The target was a VanZ-like domain-containing protein from Noviherbaspirillum: MKNRQMLARWLLAAISRSGWASATLFGCYLLASLVFDAYSLYWWLDSVTHFSGGAALSYFLLDLFDSADDVVGPIPHPIRMVLVFSCVSSAAVFWEFYEFLCDYFLGTAMQLGLADTISDLFFGLLGSAAFLALHRWQGAFSRAGKRARPAKG

The starting design was a 65-residue minibinder: SAFVRFLLALAARARDRLREGAGGSPRAEKTYDNVLMPLLILAYAAAPSPEEREEVVRVFRDFYL

Modelled complex:
Amino acid sequence: MKNRQMLARWLLAAISRSGWASATLFGCYLLASLVFDAYSLYWWLDSVTHFSGGAALSYFLLDLFDSADDVVGPIPHPIRMVLVFSCVSSAAVFWEFYEFLCDYFLGTAMQLGLADTISDLFFGLLGSAAFLALHRWQGAFSRAGKRARPAKG
Amino acid sequence: SAFVRFLLALAARARDRLREGAGGSPRAEKTYDNVLMPLLILAYAAAPSPEEREEVVRVFRDFYL
Repeated sequence: MKNRQMLARWLLAAISRSGWASATLFGCYLLASLVFDAYSLYWWLDSVTHFSGGAALSYFLLDLFDSADDVVGPIPHPIRMVLVFSCVSSAAVFWEFYEFLCDYFLGTAMQLGLADTISDLFFGLLGSAAFLALHRWQGAFSRAGKRARPAKG
Repeated sequence: SAFVRFLLALAARARDRLREGAGGSPRAEKTYDNVLMPLLILAYAAAPSPEEREEVVRVFRDFYL
């Protein structure tokens, strides 16, 4: 009972703080698809979408795991990076599985072929890796700045 | 609610784009399917009353079944 309420509050707080990136991306996806028909015009846009999705999900998951101290205790920084990348990888795989199930049971046209599925996974994971690399670089820059200018002189 | 009706209107547009896409871009048609289901799921989750939830289910059946 209390554990479920704690988990829900944790998840909802993270969504409120950092869910905006994924929500914005989905909104842009809707507009590009349904209003501007951009995916019929630009072959590369699907790859950009998956890259952006991997990055946006990594932003959310990093915030989620950074706020996990009260739920599971502190998670060492290198382990948080591995968890974020692994969760994004799992989400990408489940999304492609979802596409198969929809096509098989509902007769949709979500799967374009093996090459598309592999490309979607690759760019999603690349987006996650890029976000995490940028995050680590920014962290290193901040630590270098603190050493160069101590908070107390 | 106005938000649920907006989501269902977007879902209807996605369906209309699928009809228009006969002989069109398969990649664009993939995106219409990819937005349609999340829109219906979100509309169901956002529906404040059993009546609105049942309407979302009817729309789902009409689109897919």

The site was largely helical. It combined hydrophobic target residues (Phe26, Tyr29, Leu30, Leu34, Trp95, Leu106), acidic ones (Asp37, Asp46, Glu99, Asp116, Asp120) and a loop bearing Thr108, Ala109, Met110 and Leu112. Binding was never measured, and all structures and effects described here were computed predictions. Each variant was compared with the parent sequence, meaning the best design up to that point.

The first variant changed binder threonine 31 to tryptophan. This threonine, in the second helix, lay against target Tyr29 and Tyr39 and hydrogen-bonded to Ser33. Predicted affinity increased, and the change was kept. The indole preserved these contacts and also rested on Ser33, probably filling the space more completely.

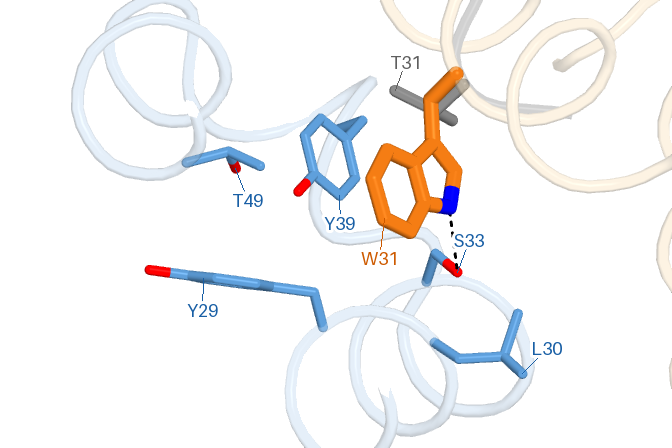
Threonine 31 to tryptophan near target Tyr29, Ser33 and Tyr39, with the old side chain gray, the new one orange and target residues blue. Only one of the repeated predictions is pictured each time, with dashes for its possible hydrogen bonds; the text goes by what most predictions agree on, which may be fewer bonds.

The next variant changed arginine 13 to phenylalanine, arginine 27 to tryptophan and lysine 30 to methionine. Binder Arg13 had hydrogen-bonded to the backbone of target Leu34, while the other two formed salt bridges to the cluster of Asp46, Asp116 and Asp120. It ranked far worse and could not be placed reliably on the target. Lost charge pairing was a plausible cause, although no change was isolated.

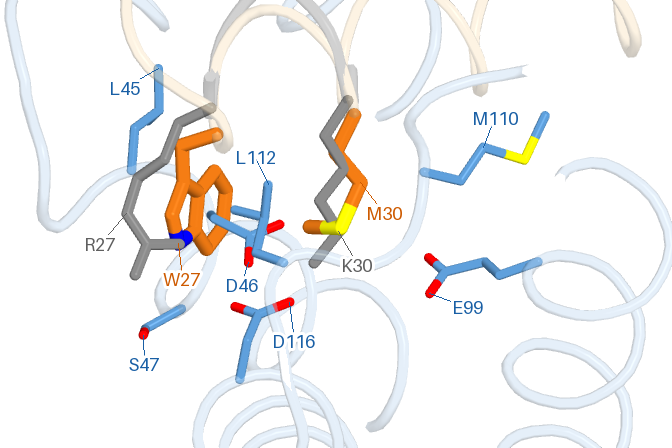
Lysine 30 to methionine and arginine 27 to tryptophan, overlaid on the parent pose near target Asp46, Leu112 and Asp116.

Binder aspartate 33, which touched target Thr108 and Met110 and hydrogen-bonded to the Ala109 backbone, was changed to valine. This was predicted to be strongly deleterious. Valine kept only Met110 of those partners, though a backbone hydrogen bond to target Tyr98 appeared. A branched, nonpolar side chain may have suited neither the helix nor the polar loop backbone opposite.

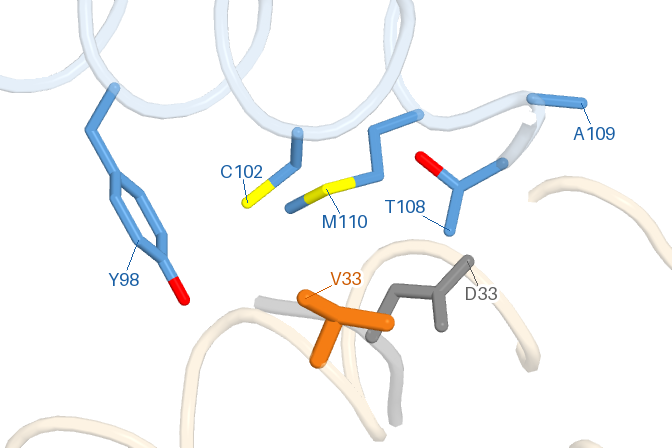
Aspartate 33 to valine, with target Tyr98, Thr108, Ala109 and Met110.

Proline 26 to valine, leucine 39 to alanine and leucine 65 to lysine were tried together. Binder Leu39 had rested on target Phe26 and Leu30, whereas the other two only grazed Leu112 and Leu106, respectively. Predicted affinity decreased sharply. Valine settled against target Leu112, but alanine scarcely reached Leu30 and lysine found no lasting partner, suggesting a net loss of hydrophobic packing.

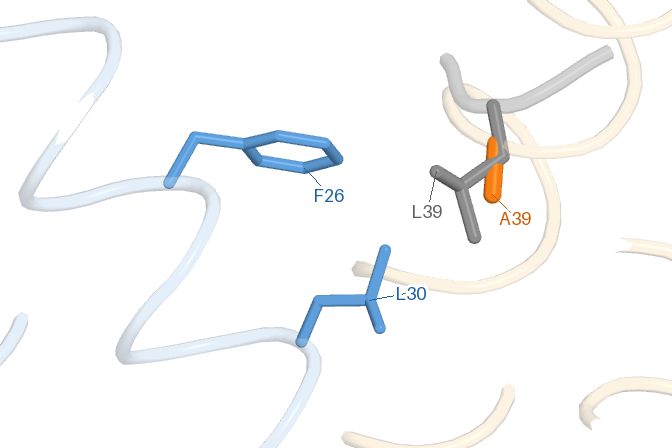
Leucine 39 to alanine, with target Phe26 and Leu30.

Another variant changed aspartate 33 to tyrosine, again replacing the hydrogen-bond partner of target Ala109. It ranked worse. The ring lay along target Thr108, Ala109 and Met110, while binder Arg17 and Ala28 lost contacts elsewhere, so its bulk may have shifted the binder.

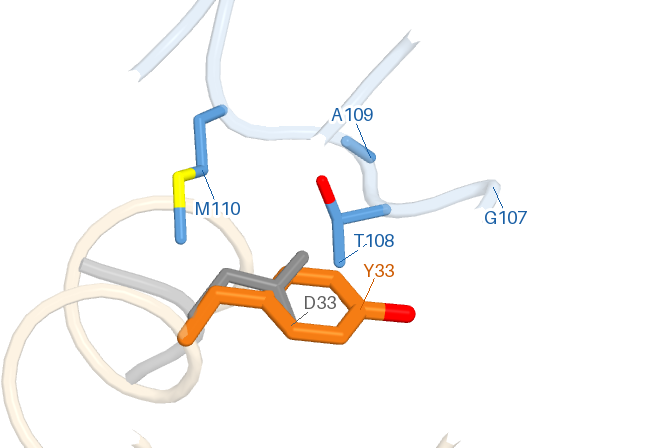
Aspartate 33 to tyrosine, with target Thr108, Ala109 and Met110.

Valine 35 to isoleucine was paired with valine 59 to phenylalanine. The former valine touched target Phe26 and Leu30; the latter, in the third helix, had no persistent target contact. The pair was predicted to be beneficial and entered the parent sequence. Isoleucine kept the same partners, phenylalanine stayed off the interface, and binder Trp31 reached target Thr49. The contacts did not reveal which change mattered.

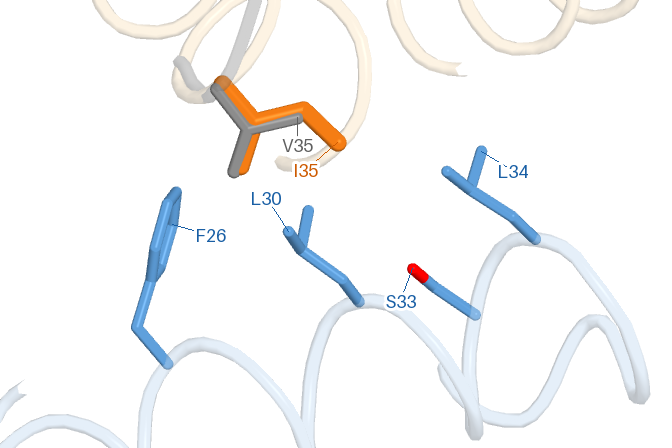
Valine 35 to isoleucine, with target Phe26 and Leu30.

Binder proline 38, which only brushed target Trp95 and Tyr98, was changed to aspartate. The change was predicted to be neutral and was not kept. A new contact with target Phe26 may have been offset by binder Asn34 losing its hold on target Trp95 and Tyr98.

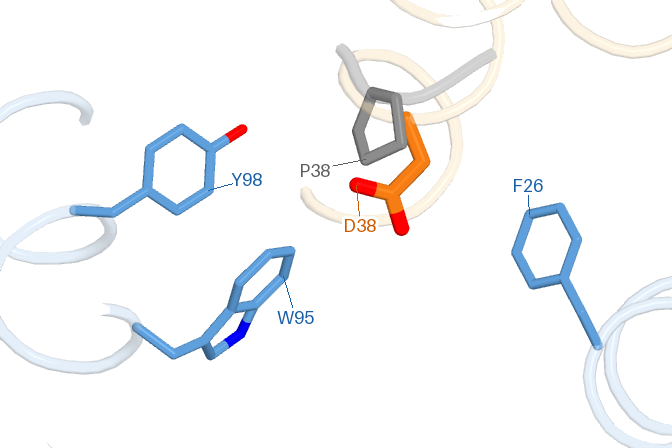
Proline 38 to aspartate, with target Phe26, Trp95 and Tyr98.

Proline 38 to aspartate was then combined with serine 25 to asparagine and asparagine 34 to tyrosine. Binder Ser25, in a loop, had touched target Ser40, and binder Asn34 had contacted target Trp95, Tyr98, Glu99 and Met110. This variant was predicted to stabilize the complex and became the parent sequence. The tyrosine lay against target Trp95, Glu99 and Met110, hydrogen-bonding to the first two. The aspartate touched Phe26 and hydrogen-bonded to Tyr29, and the new asparagine stayed on Ser40. A ring with a polar tip plausibly suited this mixed surface, although the gain belonged to the set as a whole.

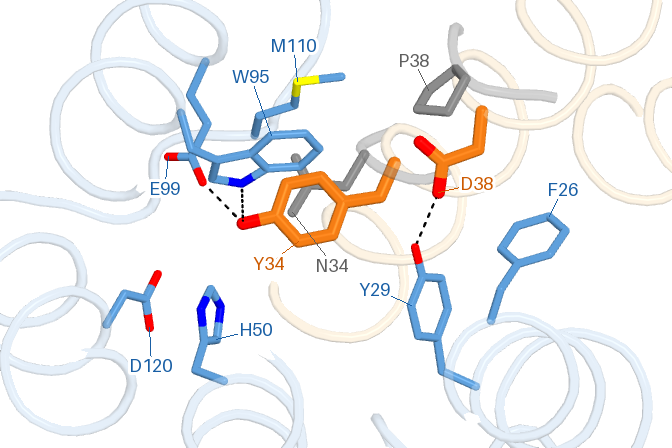
Asparagine 34 to tyrosine and proline 38 to aspartate, with target Phe26, Tyr29, Trp95 and Glu99.

The following variant changed tyrosine 34 to phenylalanine, phenylalanine 60 to glutamine and tyrosine 64 to leucine. Binder Tyr34 had bonded to target Trp95 and Glu99, while the two third-helix rings covered Leu106. Predicted affinity decreased greatly. Phenylalanine retained the packing at position 34 without the hydrogen bonds, and the other replacements hardly reached target Leu106. Either loss could have been responsible.

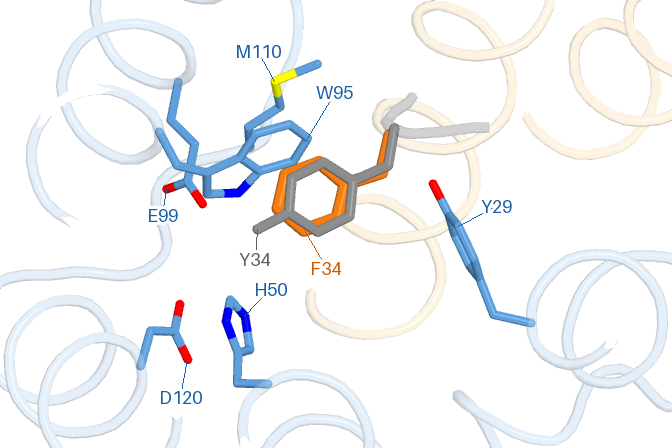
Tyrosine 34 to phenylalanine, with target Trp95, Glu99 and Met110.

Leucine 10 to methionine and alanine 28 to tyrosine altered residues that touched target Leu30 and Ser40, respectively. The variant ranked far worse. Methionine moved to target Leu34, tyrosine added a contact with Asp37, and binder Trp31 lost its hydrogen bond to target Asp46. Crowding at position 28 was one possible explanation.

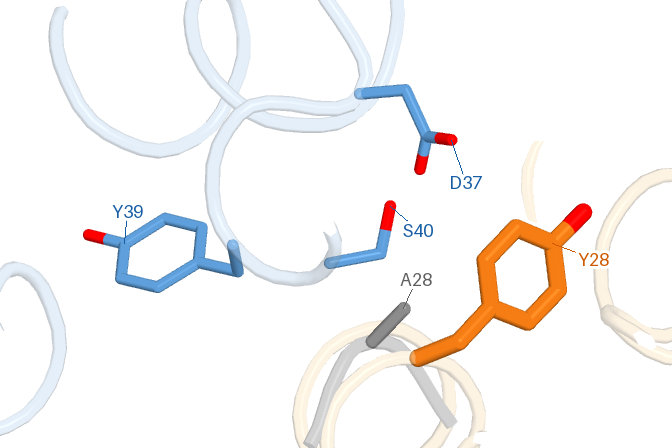
Alanine 28 to tyrosine, with target Asp37, Tyr39 and Ser40.

Tyrosine 34 to serine, made alone, replaced the ring lying against target Trp95, Glu99 and Met110. It was predicted to destabilize the complex severely. Serine made only a glancing contact with Met110, suggesting that a hydroxyl was of little use without the ring's reach and packing surface.

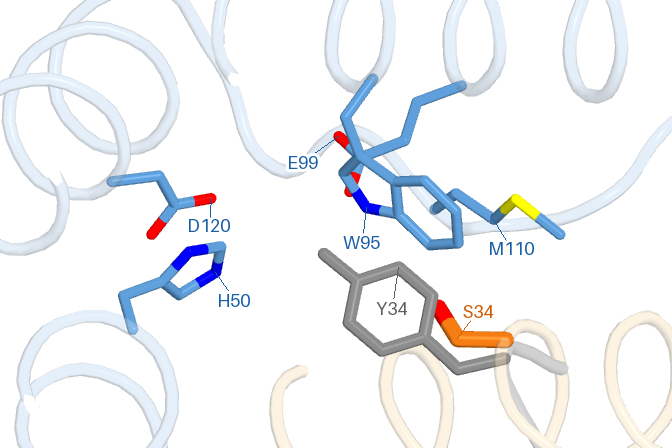
Tyrosine 34 to serine, with target Trp95, Glu99 and Met110.

Alanine 28 to leucine, lysine 30 to leucine and tyrosine 32 to glutamine came next. The alanine had touched target Ser40, the lysine had paired with the aspartate cluster, and the tyrosine had lain on Ser33 and Leu34 while bonding to Asp37. The set was predicted to be highly deleterious, and no dependable binding geometry emerged. Removing a positive charge beside the cluster may again have contributed.

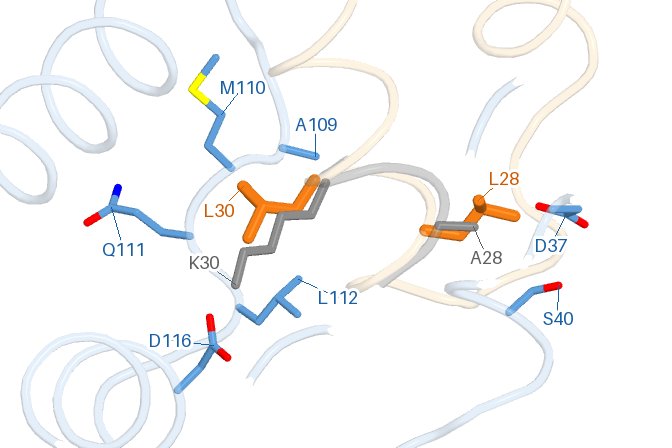
Lysine 30 to leucine and alanine 28 to leucine, overlaid on the parent pose near target Ser40, Met110 and Asp116.

Aspartate 33 to leucine accompanied tyrosine 64 to threonine. The aspartate had bonded to target Ala109, and the tyrosine had covered Leu106 and Thr108. This variant ranked far worse. Leucine lay along the target loop without that bond, and threonine only skimmed Leu106, so both changes may have carried a cost.

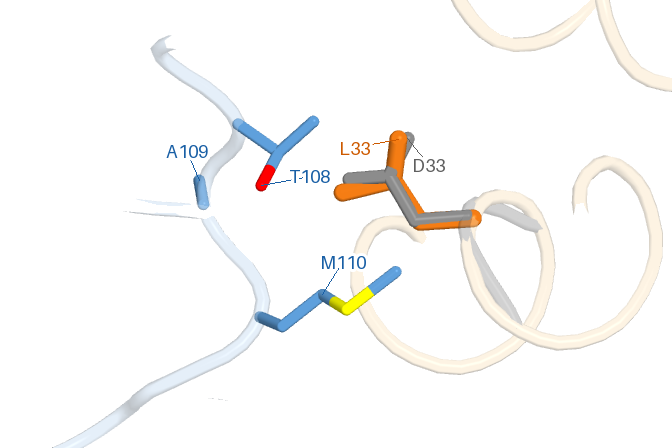
Aspartate 33 to leucine, with target Thr108, Ala109 and Met110.

A further variant changed tyrosine 34 to serine, isoleucine 35 to valine and arginine 58 to aspartate. The tyrosine had engaged target Trp95, Glu99 and Met110, the isoleucine Tyr29 and Leu34, and the arginine no target residue consistently. Predicted affinity decreased steeply. Serine and valine made backbone hydrogen bonds to target Tyr29, valine also reached Leu30, and aspartate remained off the interface. Loss of the tyrosine, already costly alone, probably sufficed to explain the result.

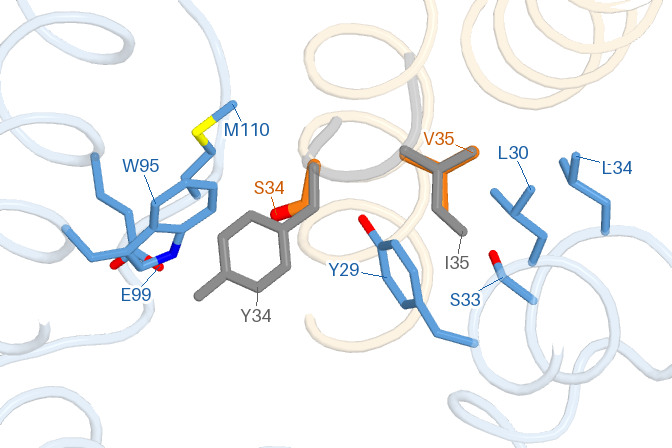
Isoleucine 35 to valine and tyrosine 34 to serine, with target Tyr29, Leu34, Trp95 and Glu99.

Aspartate 33 to serine revisited the residue facing target Thr108, Ala109 and Met110. Predicted affinity was essentially unchanged, and the parent sequence was retained. Serine touched only Met110, so the hydrogen bond to Ala109 appeared dispensable. Taken with the valine, tyrosine and leucine variants, this suggested that a small, polar side chain mattered more.

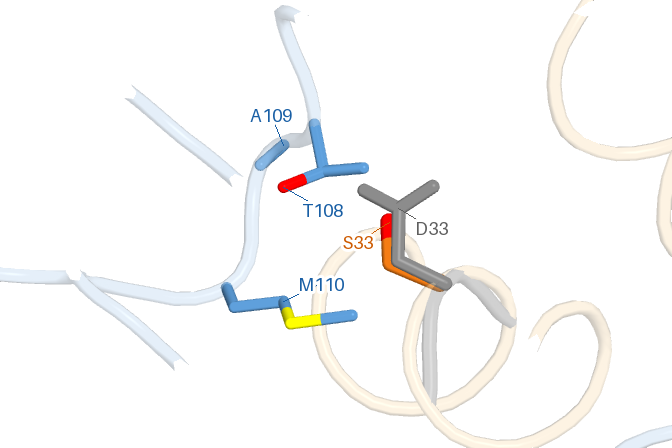
Aspartate 33 to serine, with target Thr108, Ala109 and Met110.

Binder phenylalanine 60, which rested on target Leu106, was changed to tyrosine. The change was predicted to be deleterious. Tyrosine kept the contact and added a hydrogen bond to the Leu106 backbone, but binder Met37 and Tyr64 both drew away from that leucine. The bond apparently did not repay the lost packing.

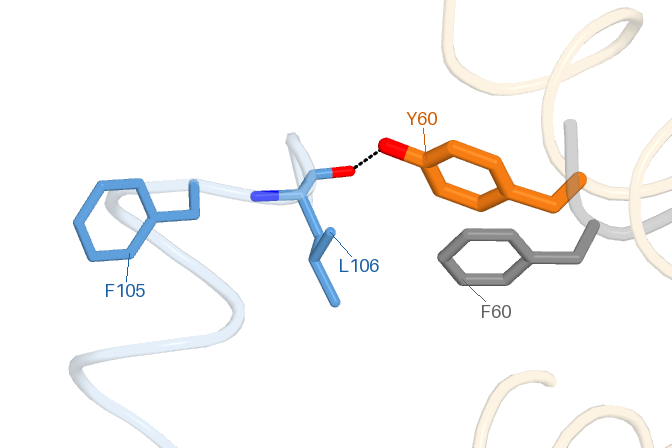
Phenylalanine 60 to tyrosine, with target Phe105 and Leu106.

Alanine 14 to glutamate, tyrosine 32 to tryptophan and phenylalanine 60 to proline were introduced together. The alanine had grazed target Leu34, the tyrosine had contacted Ser33, Leu34 and Asp37, and the phenylalanine had covered Leu106. The combination was predicted to destabilize the complex strongly. Glutamate remained marginal, tryptophan kept only the hydrogen bond to Asp37, and proline lost Leu106 and may also have distorted the third helix.

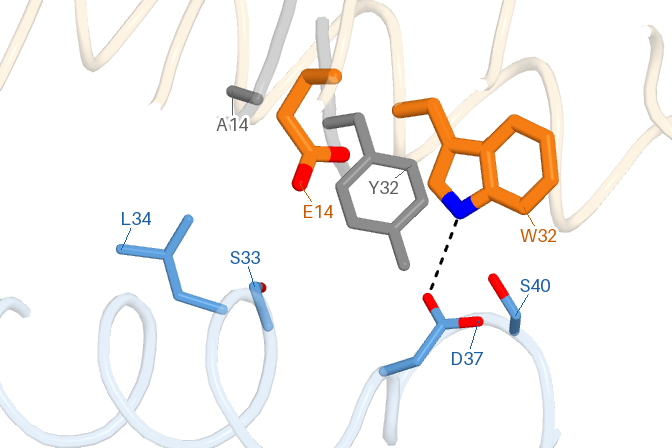
Tyrosine 32 to tryptophan and alanine 14 to glutamate, with target Ser33, Leu34 and Asp37.

The best design carried threonine 31 to tryptophan, valine 35 to isoleucine, valine 59 to phenylalanine, serine 25 to asparagine, asparagine 34 to tyrosine and proline 38 to aspartate. It ranked far better than the starting design, and its interface was predicted with confidence.

Its sequence was: SAFVRFLLALAARARDRLREGAGGNPRAEKWYDYILMDLLILAYAAAPSPEEREEVVRFFRDFYL

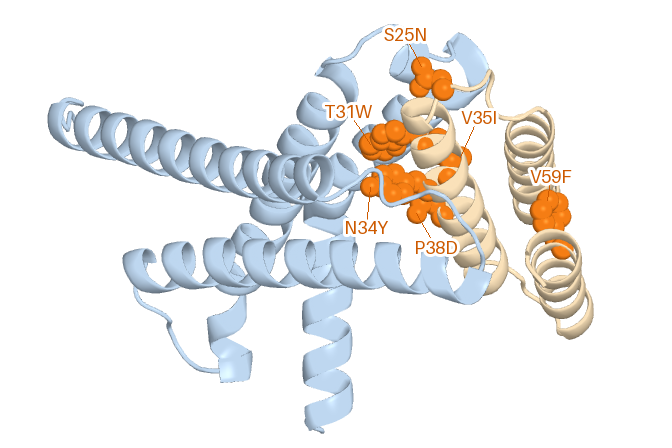
The final complex, with the target pale blue, the binder pale orange and side chains that differ from the start as orange spheres.

Overall, the predictions favored an interface carried by the binder's second helix. Its best-supported features were tryptophan at position 31, against target Tyr29 and Tyr39, and tyrosine at 34, reaching target Trp95 and Glu99. Position 33 favored a small polar residue, either aspartate or serine, and position 60 favored phenylalanine over tyrosine against target Leu106.

Evidence from combined changes was less direct. It supported positive charges at binder positions 27 and 30 opposite the aspartate cluster, tyrosine at 32 beside target Asp37, aliphatic side chains at 35 and 39 on the surface from target Phe26 to Leu34, and an aromatic ring at 64 over target Leu106. The predictions disfavored bulky or nonpolar residues at 33 and serine at 34, as well as variants that removed those positive charges, enlarged position 28 or stripped the aromatic rings from positions 60 and 64.